F52 of the target is an aromatic side chain on a strand, in a surface patch it shares with F74, F86, I69 and M88. Around that patch lie helices carrying F29, M32, L42, L46, L98 and M99, with acidic E45 and D48 close by. The target is an SCP2 domain-containing protein from Candidatus Lokiarchaeota archaeon, and the binder is a nanobody. Structures and outcomes alike are computed: a model generates each interface and a score predicts its binding, with nothing measured.

Target: MVDMKLASEVKGLRDKGFGDDPKLVLKIFELMKQASAEIDDLQEELEDIDEFVGQMVVEDKDFKWWVKIGDGTFDYGEGESSDPSFTMSGNWETMGGLMSGEMIN

Starting binder: EVQLVESGGGLVQPGGSLRLSCAASGYTSSINVMGWYRQAPGKGREFVAAIFNTGITVYADSVKGRFTISRDNSKNTVYLQMNSLRAEDTAVYYCAAALSPVFIPFYWGQGTQVTVSS

Backbone model:
């Protein structure tokens, strides 16, 4: 069940940014996890994708998170994953801008 | 209402190079990330590379150092330069686009075949 309060909160975070609190990016991933469990088209796509794990590292905030996508699942967590398919690192300005969907160009 | 059209696939010998193109049309301003997945026979779609609307790129470890993704914003076109190709790179390559920074594609292209064979 998608939490509509969370959905509204994520929209606000994407519009205004995350300030100095990188943990707020996890709300985007929680919303996607809820949506993937509720939306048949998303579930079907996740079954067609081979599982991969992305590791994200915020270098200047001592904050990390991972995402796992595919083989019928979407999952995420704070911290390090054991076998990432890729790692993405950057300072918070860069990583926060990425998560808000802000266009550089 | 986004359309993605791939081109540039073909047959190449091991060690060779190919450049794939993906032209996006329609309401492209909603796209947060574009990229490539590939599918070998009997397998699922494997993530290859992505480029975010911020310009940041990510690569699966299996292609890092050999493949380069890039974007020409004036043409809404994403490229995948594939160098040092190997037999295991043989697959149908799909352009994909997502409407969020989480790269679960919302749009897919038709696919373009890449075959690496001696």

Numbering simply runs along each chain, so it does not follow antibody schemes. Both chains have an F52, so watch whose residue is meant. In the starting model, the binder's framework residues Y37 and F47 pack on the target's F52, while G44 and R45 bond to its D48 and D50 through backbone. The binder's F52, in CDR2, packs on M88 and L98, and its CDR3 covers the helices. Each candidate below is compared with the parent sequence, meaning the best design so far.

Problem: Does L99V weaken the interaction between the binder and the target?

Solution: Yes, it is predicted to weaken it, so the parent sequence stays as it is. L99 is in CDR3 and only grazes the target's R14. V99 makes an equally slight contact, with E45 instead, and the binder settles in a shifted position. Valine is smaller than leucine, but contacts this thin don't really explain the loss.

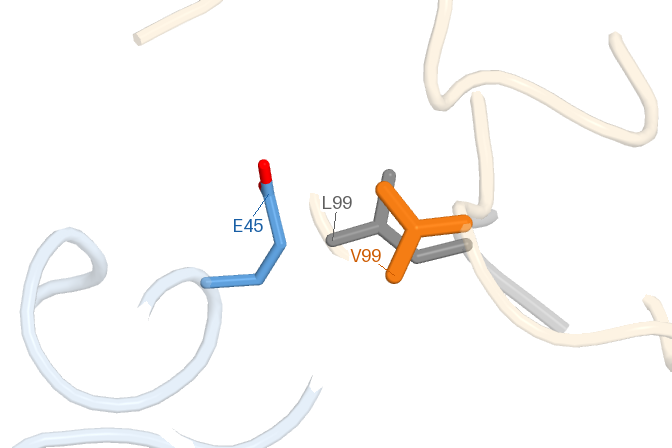
Close-up of L99V, with the old side chain in gray, the new one in orange and the target's E45 in blue. The close-ups each come from a single predicted structure, whose polar contacts are dashed; the description keeps to bonds found in a majority of the models.

Problem: Should F52N be avoided?

Solution: Yes, predicted binding drops sharply. The binder's F52 packs on the target's M88 and L98; N52 keeps only L98. The pose moves, and the binder also loses Y37's packing on the target's F52, G44's backbone hydrogen bond to D50 and W108's contact with E45. A likely reason is that a small, polar side chain is a poor partner for a greasy surface. The substitution is dropped.

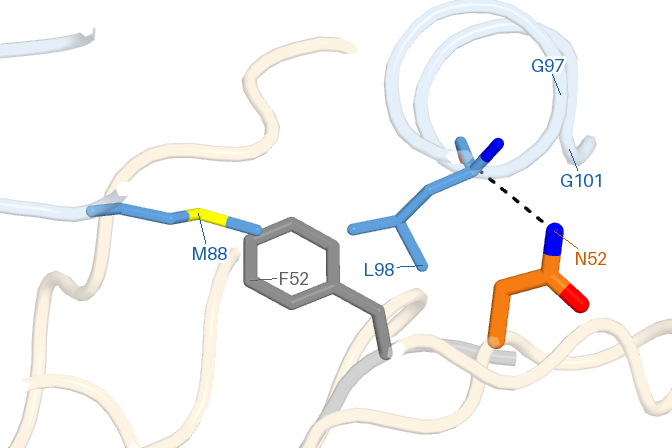
Close-up of F52N beside the target's M88, G97, L98 and G101.

Problem: Does P101T favour binding or disfavour it?

Solution: Disfavours it, and by a large predicted margin. P101, in CDR3, packs on the target's L98 and M99. T101 gives up both for a hydrogen bond to R14. The pose shifts, F106 gains I49, and W108 loses E45. It seems that one polar contact doesn't make up for the lost hydrophobic packing. P101 stays.

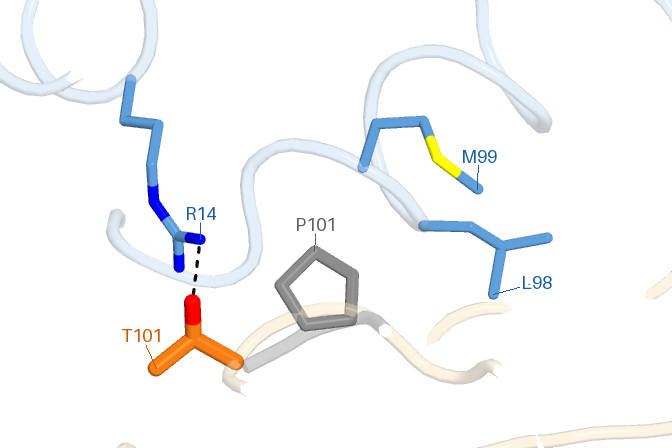
Close-up of P101T with the target's R14, L98 and M99.

Problem: With respect to the target, would you kindly let me know whether the Y59L variant is predicted to be an improvement on the parent sequence?

Solution: Yes, an improvement, and L59 is carried forward. Position 59, in CDR2, sits at the edge: Y59 grazes the target's S85 and F86, and L59 grazes F86 alone. Elsewhere, D61 now packs on S85, P101 on R14 and I104 on L46. Why a change at the rim should bring these about is not clear from the contacts.

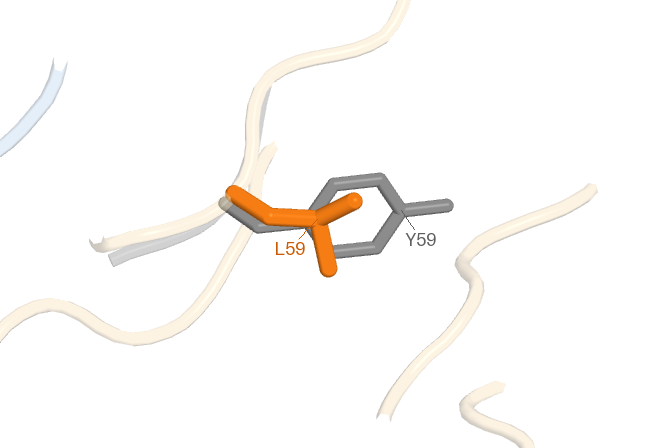
Close-up of Y59L, where no target residue is near enough to be drawn.

Problem: Briefly: I104L and binding?

Solution: Impairs it, severely, according to the prediction. In the parent sequence, I104 of CDR3 is buried against the target's L42, E45, L46, I69 and F74. L104 touches only F29 and I69, and the whole binder adopts a different pose. The two side chains are equally large and equally greasy, so shape is the probable issue. I104 is kept.

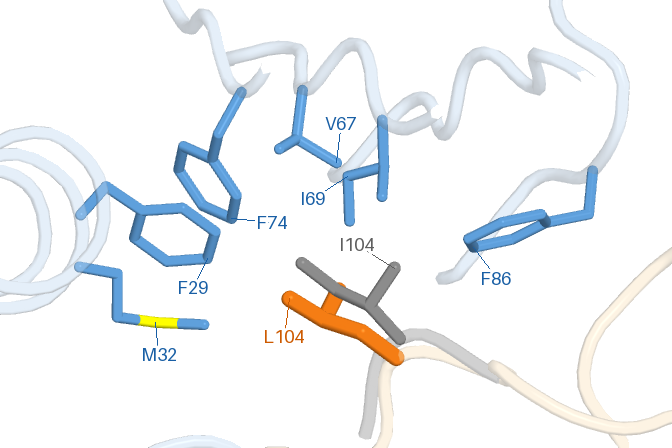
Close-up of I104L with the target's F29, M32, V67, I69, F74 and F86.

Problem: Does P105D weaken the interaction between the binder and the target?

Solution: No, the interaction is predicted to tighten, and D105 joins L59 in the parent sequence. P105, in CDR3, only brushes the target's E45 and I49. D105 packs on L42, and its backbone hydrogen-bonds to E45. That bond may well outweigh the cost of placing one negative charge near another. Nearby, N53 gains M103 and F103 gains I69 and F86, while P101 loses R14, V102 loses F74 and I104 loses L42.

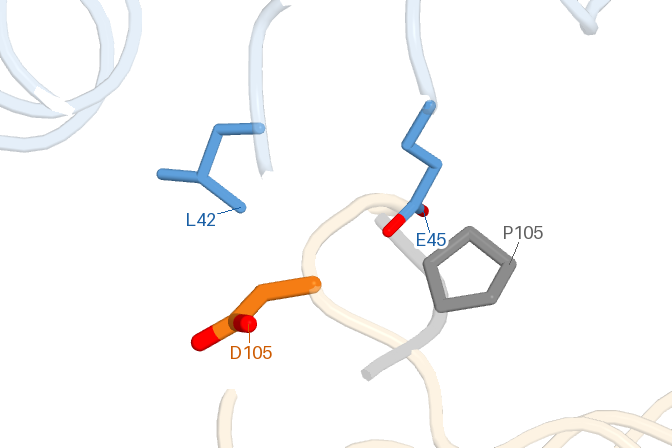
Close-up of P105D with the target's L42 and E45.

Problem: Should L59Y/V102A/F106V be avoided?

Solution: Yes, predicted binding falls a long way, and none of the three is kept. L59Y restores the original tyrosine, which again grazes the target's S85 and F86. A102 still packs on F29 and M32 and adds F74, while V106 keeps its backbone hydrogen bond to E45. I104 and W108 both lose their packing on E45. Two of the substitutions trim hydrophobic bulk from CDR3, which may contribute, but the trio can't be untangled.

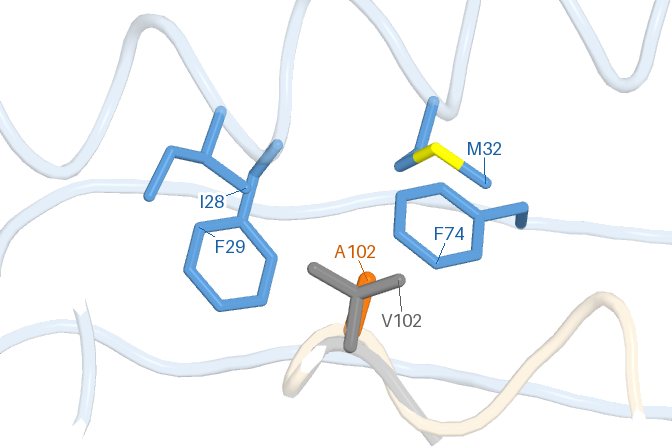
Close-up of the V102A part of the candidate, with the target's I28, F29, M32 and F74.

Problem: Does L59V favour binding or disfavour it?

Solution: Neither, it seems; the prediction is about level, and L59 stays. Both side chains merely graze the target's F86. With so little contact at stake, a slightly smaller hydrophobic residue has little to change.

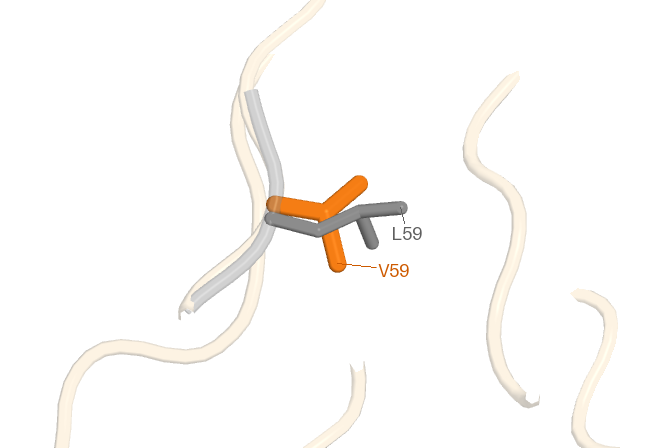
Close-up of L59V, with no target residue near enough to be drawn.

Problem: With respect to the target, would you kindly let me know whether the F52L/V58I/F103T variant is predicted to be an improvement on the parent sequence?

Solution: No, a large step backward, and nothing is carried forward. In the parent sequence, F52 packs on the target's M88 and L98, V58 on F86 and M88, and F103 on F52, I69 and F86. For the triple variant the model offers no interface it trusts, so there are no new contacts to read. Swapping F103 for small, polar threonine looks risky among those residues, but the blame can't be assigned.

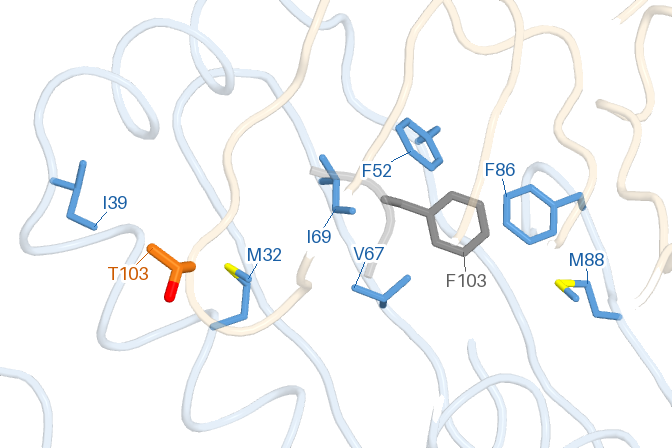
Close-up of F103T laid onto the earlier pose, with the target's M32, I39, F52, V67, I69, F86 and M88.

Problem: Briefly: F103M and binding?

Solution: No effect to speak of, by the prediction, so F103 stays for now. M103 still packs on the target's F52 and F86 but gives up I69. I56 gains M88, V102 gains F74 and F106 gains E45; N53 loses M103 and I104 loses E45, while D105 no longer sits so near E45's like charge. Methionine is also long and hydrophobic, which probably lets it stand in for phenylalanine.

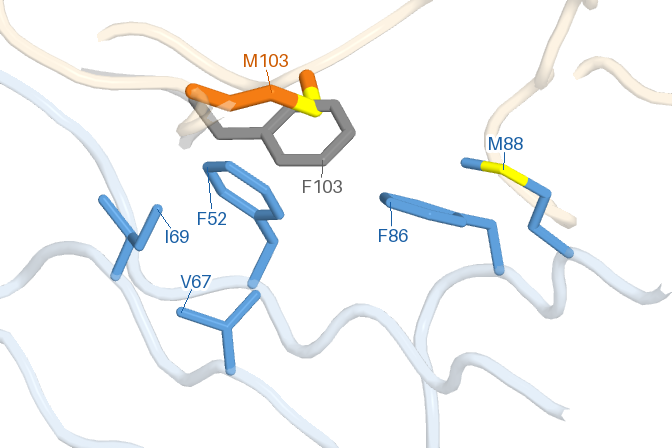
Close-up of F103M with the target's F52, V67, I69, F86 and M88.

Problem: Does F52L weaken the interaction between the binder and the target?

Solution: Yes, it is predicted to weaken it greatly, and F52 remains. L52 still packs on the target's M88 and L98, and the only listed loss is F103's packing on I69. Since the greasy character survives, the missing aromatic ring is the likeliest cause.

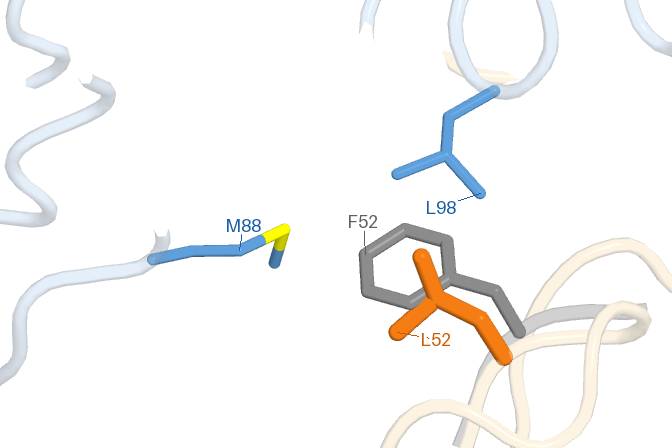
Close-up of F52L with the target's M88 and L98.

Problem: Should F52I be avoided?

Solution: Yes, predicted binding again drops far, and F52 holds its place. I52 also keeps both M88 and L98 of the target. Around it, I56 trades T94 for M88, N53 lets go of M103 and F103 lets go of I69. As with leucine, an aliphatic side chain seems unable to replace the ring.

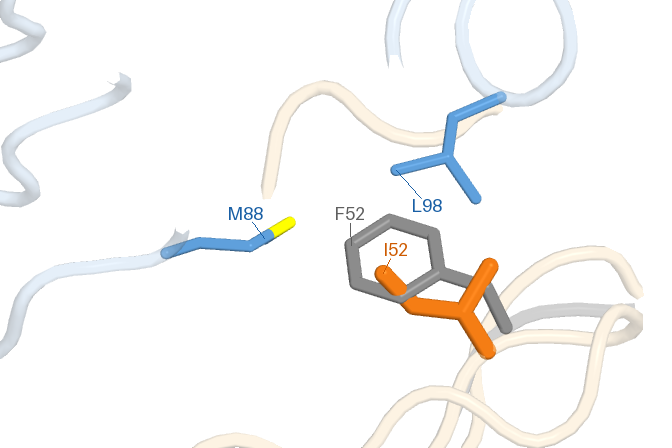
Close-up of F52I with the target's M88 and L98.

Problem: Does T54V/V102Y/F103M favour binding or disfavour it?

Solution: Favours it, on prediction, and all three enter the parent sequence. V54, in CDR2, only grazes the target's L98, where T54 packed on it. Y102 exchanges F29 for I28, M99 and M103, keeps M32, and its side chain hydrogen-bonds to the backbone of M99. M103 keeps only F52. I56 gains M88 but loses L98, F106 packs on E45, W108 hydrogen-bonds to E45, N53 loses M103 and I104 loses M32. Tyrosine's mix of ring and hydroxyl plausibly helps, but F103M was neutral alone and the other two are untested singly, so the credit stays shared.

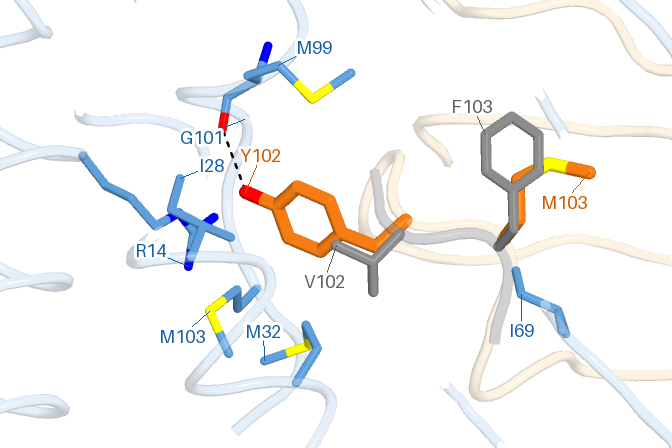
Close-up of V102Y and F103M with the target's R14, I28, M32, I69, M99, G101 and M103.

Problem: With respect to the target, would you kindly let me know whether the V58N/Y102R/I104V variant is predicted to be an improvement on the parent sequence?

Solution: No, a step far backward, and the parent sequence is unchanged. There, V58 packs on the target's F86 and M88, Y102 on the helices, and I104 on L42, L46 and F74. The model finds no trustworthy interface for the variant. Putting polar N58 and charged R102 against hydrophobic surface is a plausible cause, though the three can't be separated.

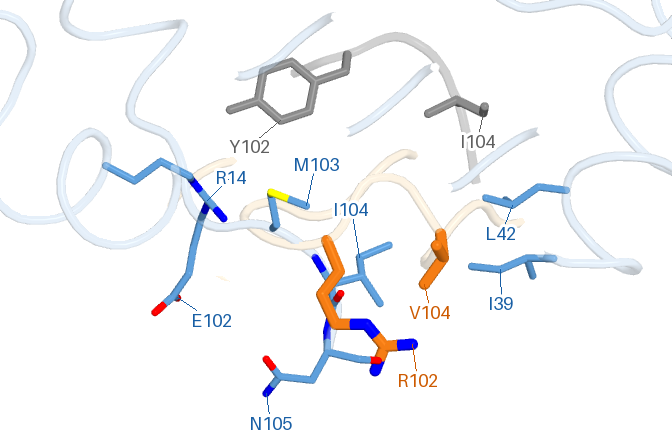
Close-up of Y102R and I104V laid onto the earlier pose, with the target's R14, I39, L42, E102, M103, I104 and N105.

Problem: Briefly: L59R and binding?

Solution: No effect is predicted, and L59 stays. R59 grazes the target's S85 and F86 just as L59 does. Even a long, charged side chain passes here, presumably because the position has so little contact with the target.

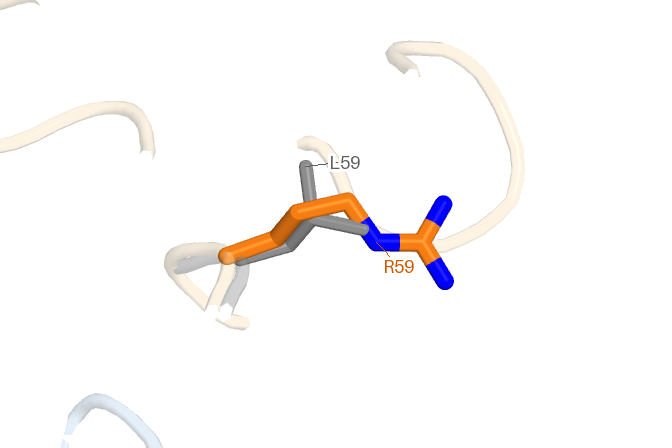
Close-up of L59R, with no target residue near enough to be drawn.

Problem: Does S100I weaken the interaction between the binder and the target?

Solution: Yes, by a wide predicted margin, so S100 stays. S100, in CDR3, packs on the target's M103; I100 turns to L98 and M99. Its neighbours pay: P101 loses L98, Y102 loses M32 and M103 loses the target's F52. I104 gains S36, and D105 comes close to E45's like charge. The added bulk probably crowds the loop.

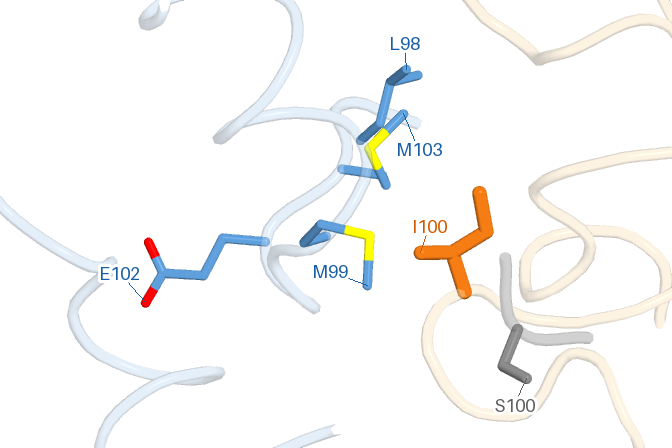
Close-up of S100I with the target's L98, M99, E102 and M103.

Problem: Should Y102L be avoided?

Solution: Not necessarily; the prediction is neutral, and Y102 is kept. L102 packs on the target's I28, F29 and M32, giving up M99, M103 and the hydrogen bond to M99's backbone. I104 gains M32. Hydrophobic contact seems to make up for the lost polar one.

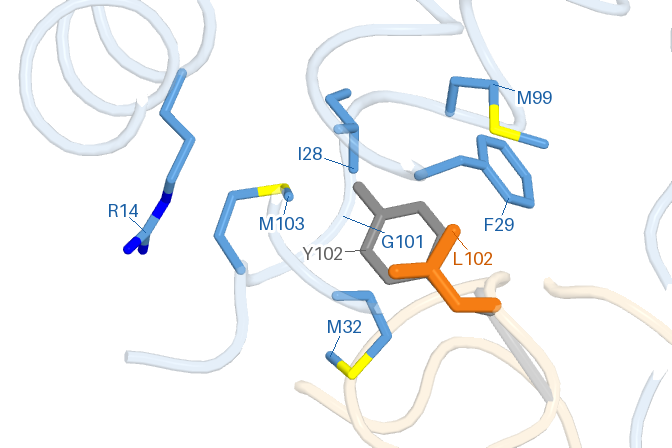
Close-up of Y102L with the target's R14, I28, F29, M32, M99, G101 and M103.

Problem: Does S100L favour binding or disfavour it?

Solution: Disfavours it, strongly, in the prediction, and S100 stays. L100 leaves the target's M103 for R14, and the pose shifts. N32 picks up M103, but P101 loses L98, and Y102 loses both I28 and its hydrogen bond to M99's backbone. As with isoleucine, size is the likely trouble.

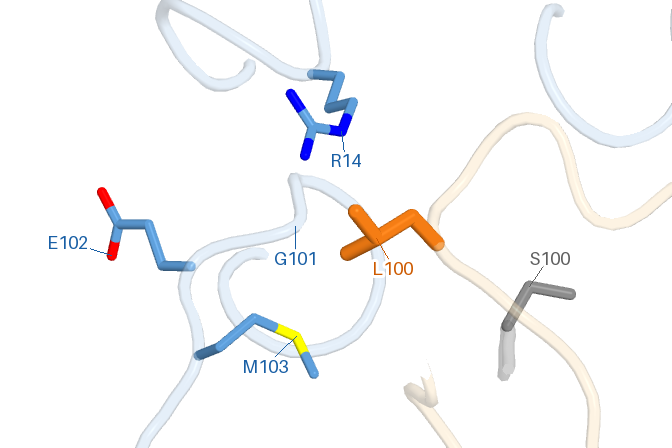
Close-up of S100L with the target's R14, G101, E102 and M103.

Problem: With respect to the target, would you kindly let me know whether the M103W variant is predicted to be an improvement on the parent sequence?

Solution: No, roughly equal, so M103 stays. W103 packs on the target's F52, I69 and F86, where M103 has F52 alone, and D61 gains S85. W108, however, loses its hydrogen bond to E45. The extra aromatic contact may simply be offset by that loss.

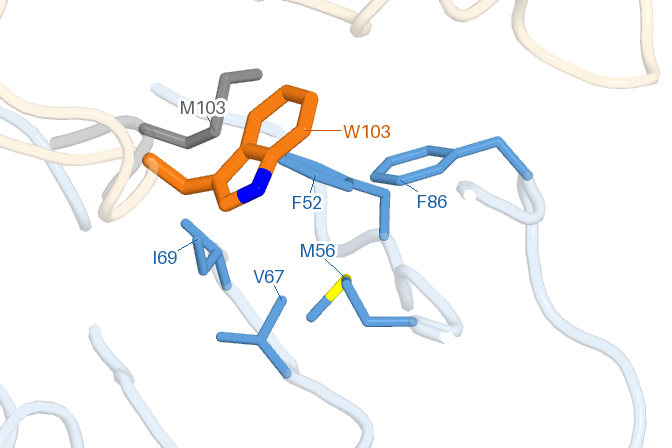
Close-up of M103W with the target's F52, M56, V67, I69 and F86.

The best design overall is therefore the starting binder with Y59L/P105D/T54V/V102Y/F103M. It is predicted to bind far better than the start, through a confidently modelled interface.

Final binder: EVQLVESGGGLVQPGGSLRLSCAASGYTSSINVMGWYRQAPGKGREFVAAIFNVGITVLADSVKGRFTISRDNSKNTVYLQMNSLRAEDTAVYYCAAALSPYMIDFYWGQGTQVTVSS

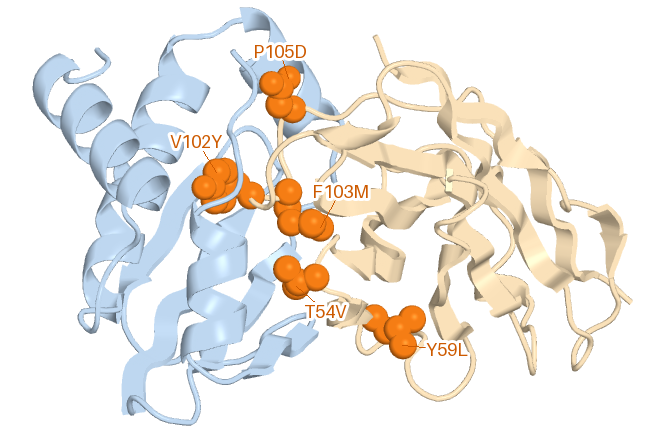
The whole final complex, with the target in pale blue, the binder in pale orange and the side chains that differ from the start as orange spheres.

What does this target want from a binder? The predictions favor an aromatic residue at position 52, against the target's M88 and L98: asparagine, leucine and isoleucine each cost a great deal. They favor isoleucine at 104, among L42, L46 and F74; leucine fails there, and valine was seen only in a losing combination. Proline suits 101, beside L98, better than threonine does. Position 100 should stay small, since isoleucine and leucine both hurt, and 99 prefers leucine to valine.

Position 103, facing the target's F52, wants a large hydrophobic side chain, with phenylalanine, methionine and tryptophan about equal. Position 102 accepts tyrosine or leucine against the helices; alanine and arginine appeared only in losing combinations, so the case against them is weaker. Near E45, aspartate at 105 is preferred to proline despite its charge. Position 59 is permissive: leucine beats tyrosine, but valine and arginine do as well as leucine. V54 was never tested alone, so its value is open.

Y37, G44, R45, F47, D61 and W108 support the modelled interface throughout the final design but were never varied; keeping them is the cautious choice. Above all, avoid trading hydrophobic packing for small polar groups at the center, and avoid adding bulk where the loop is tight.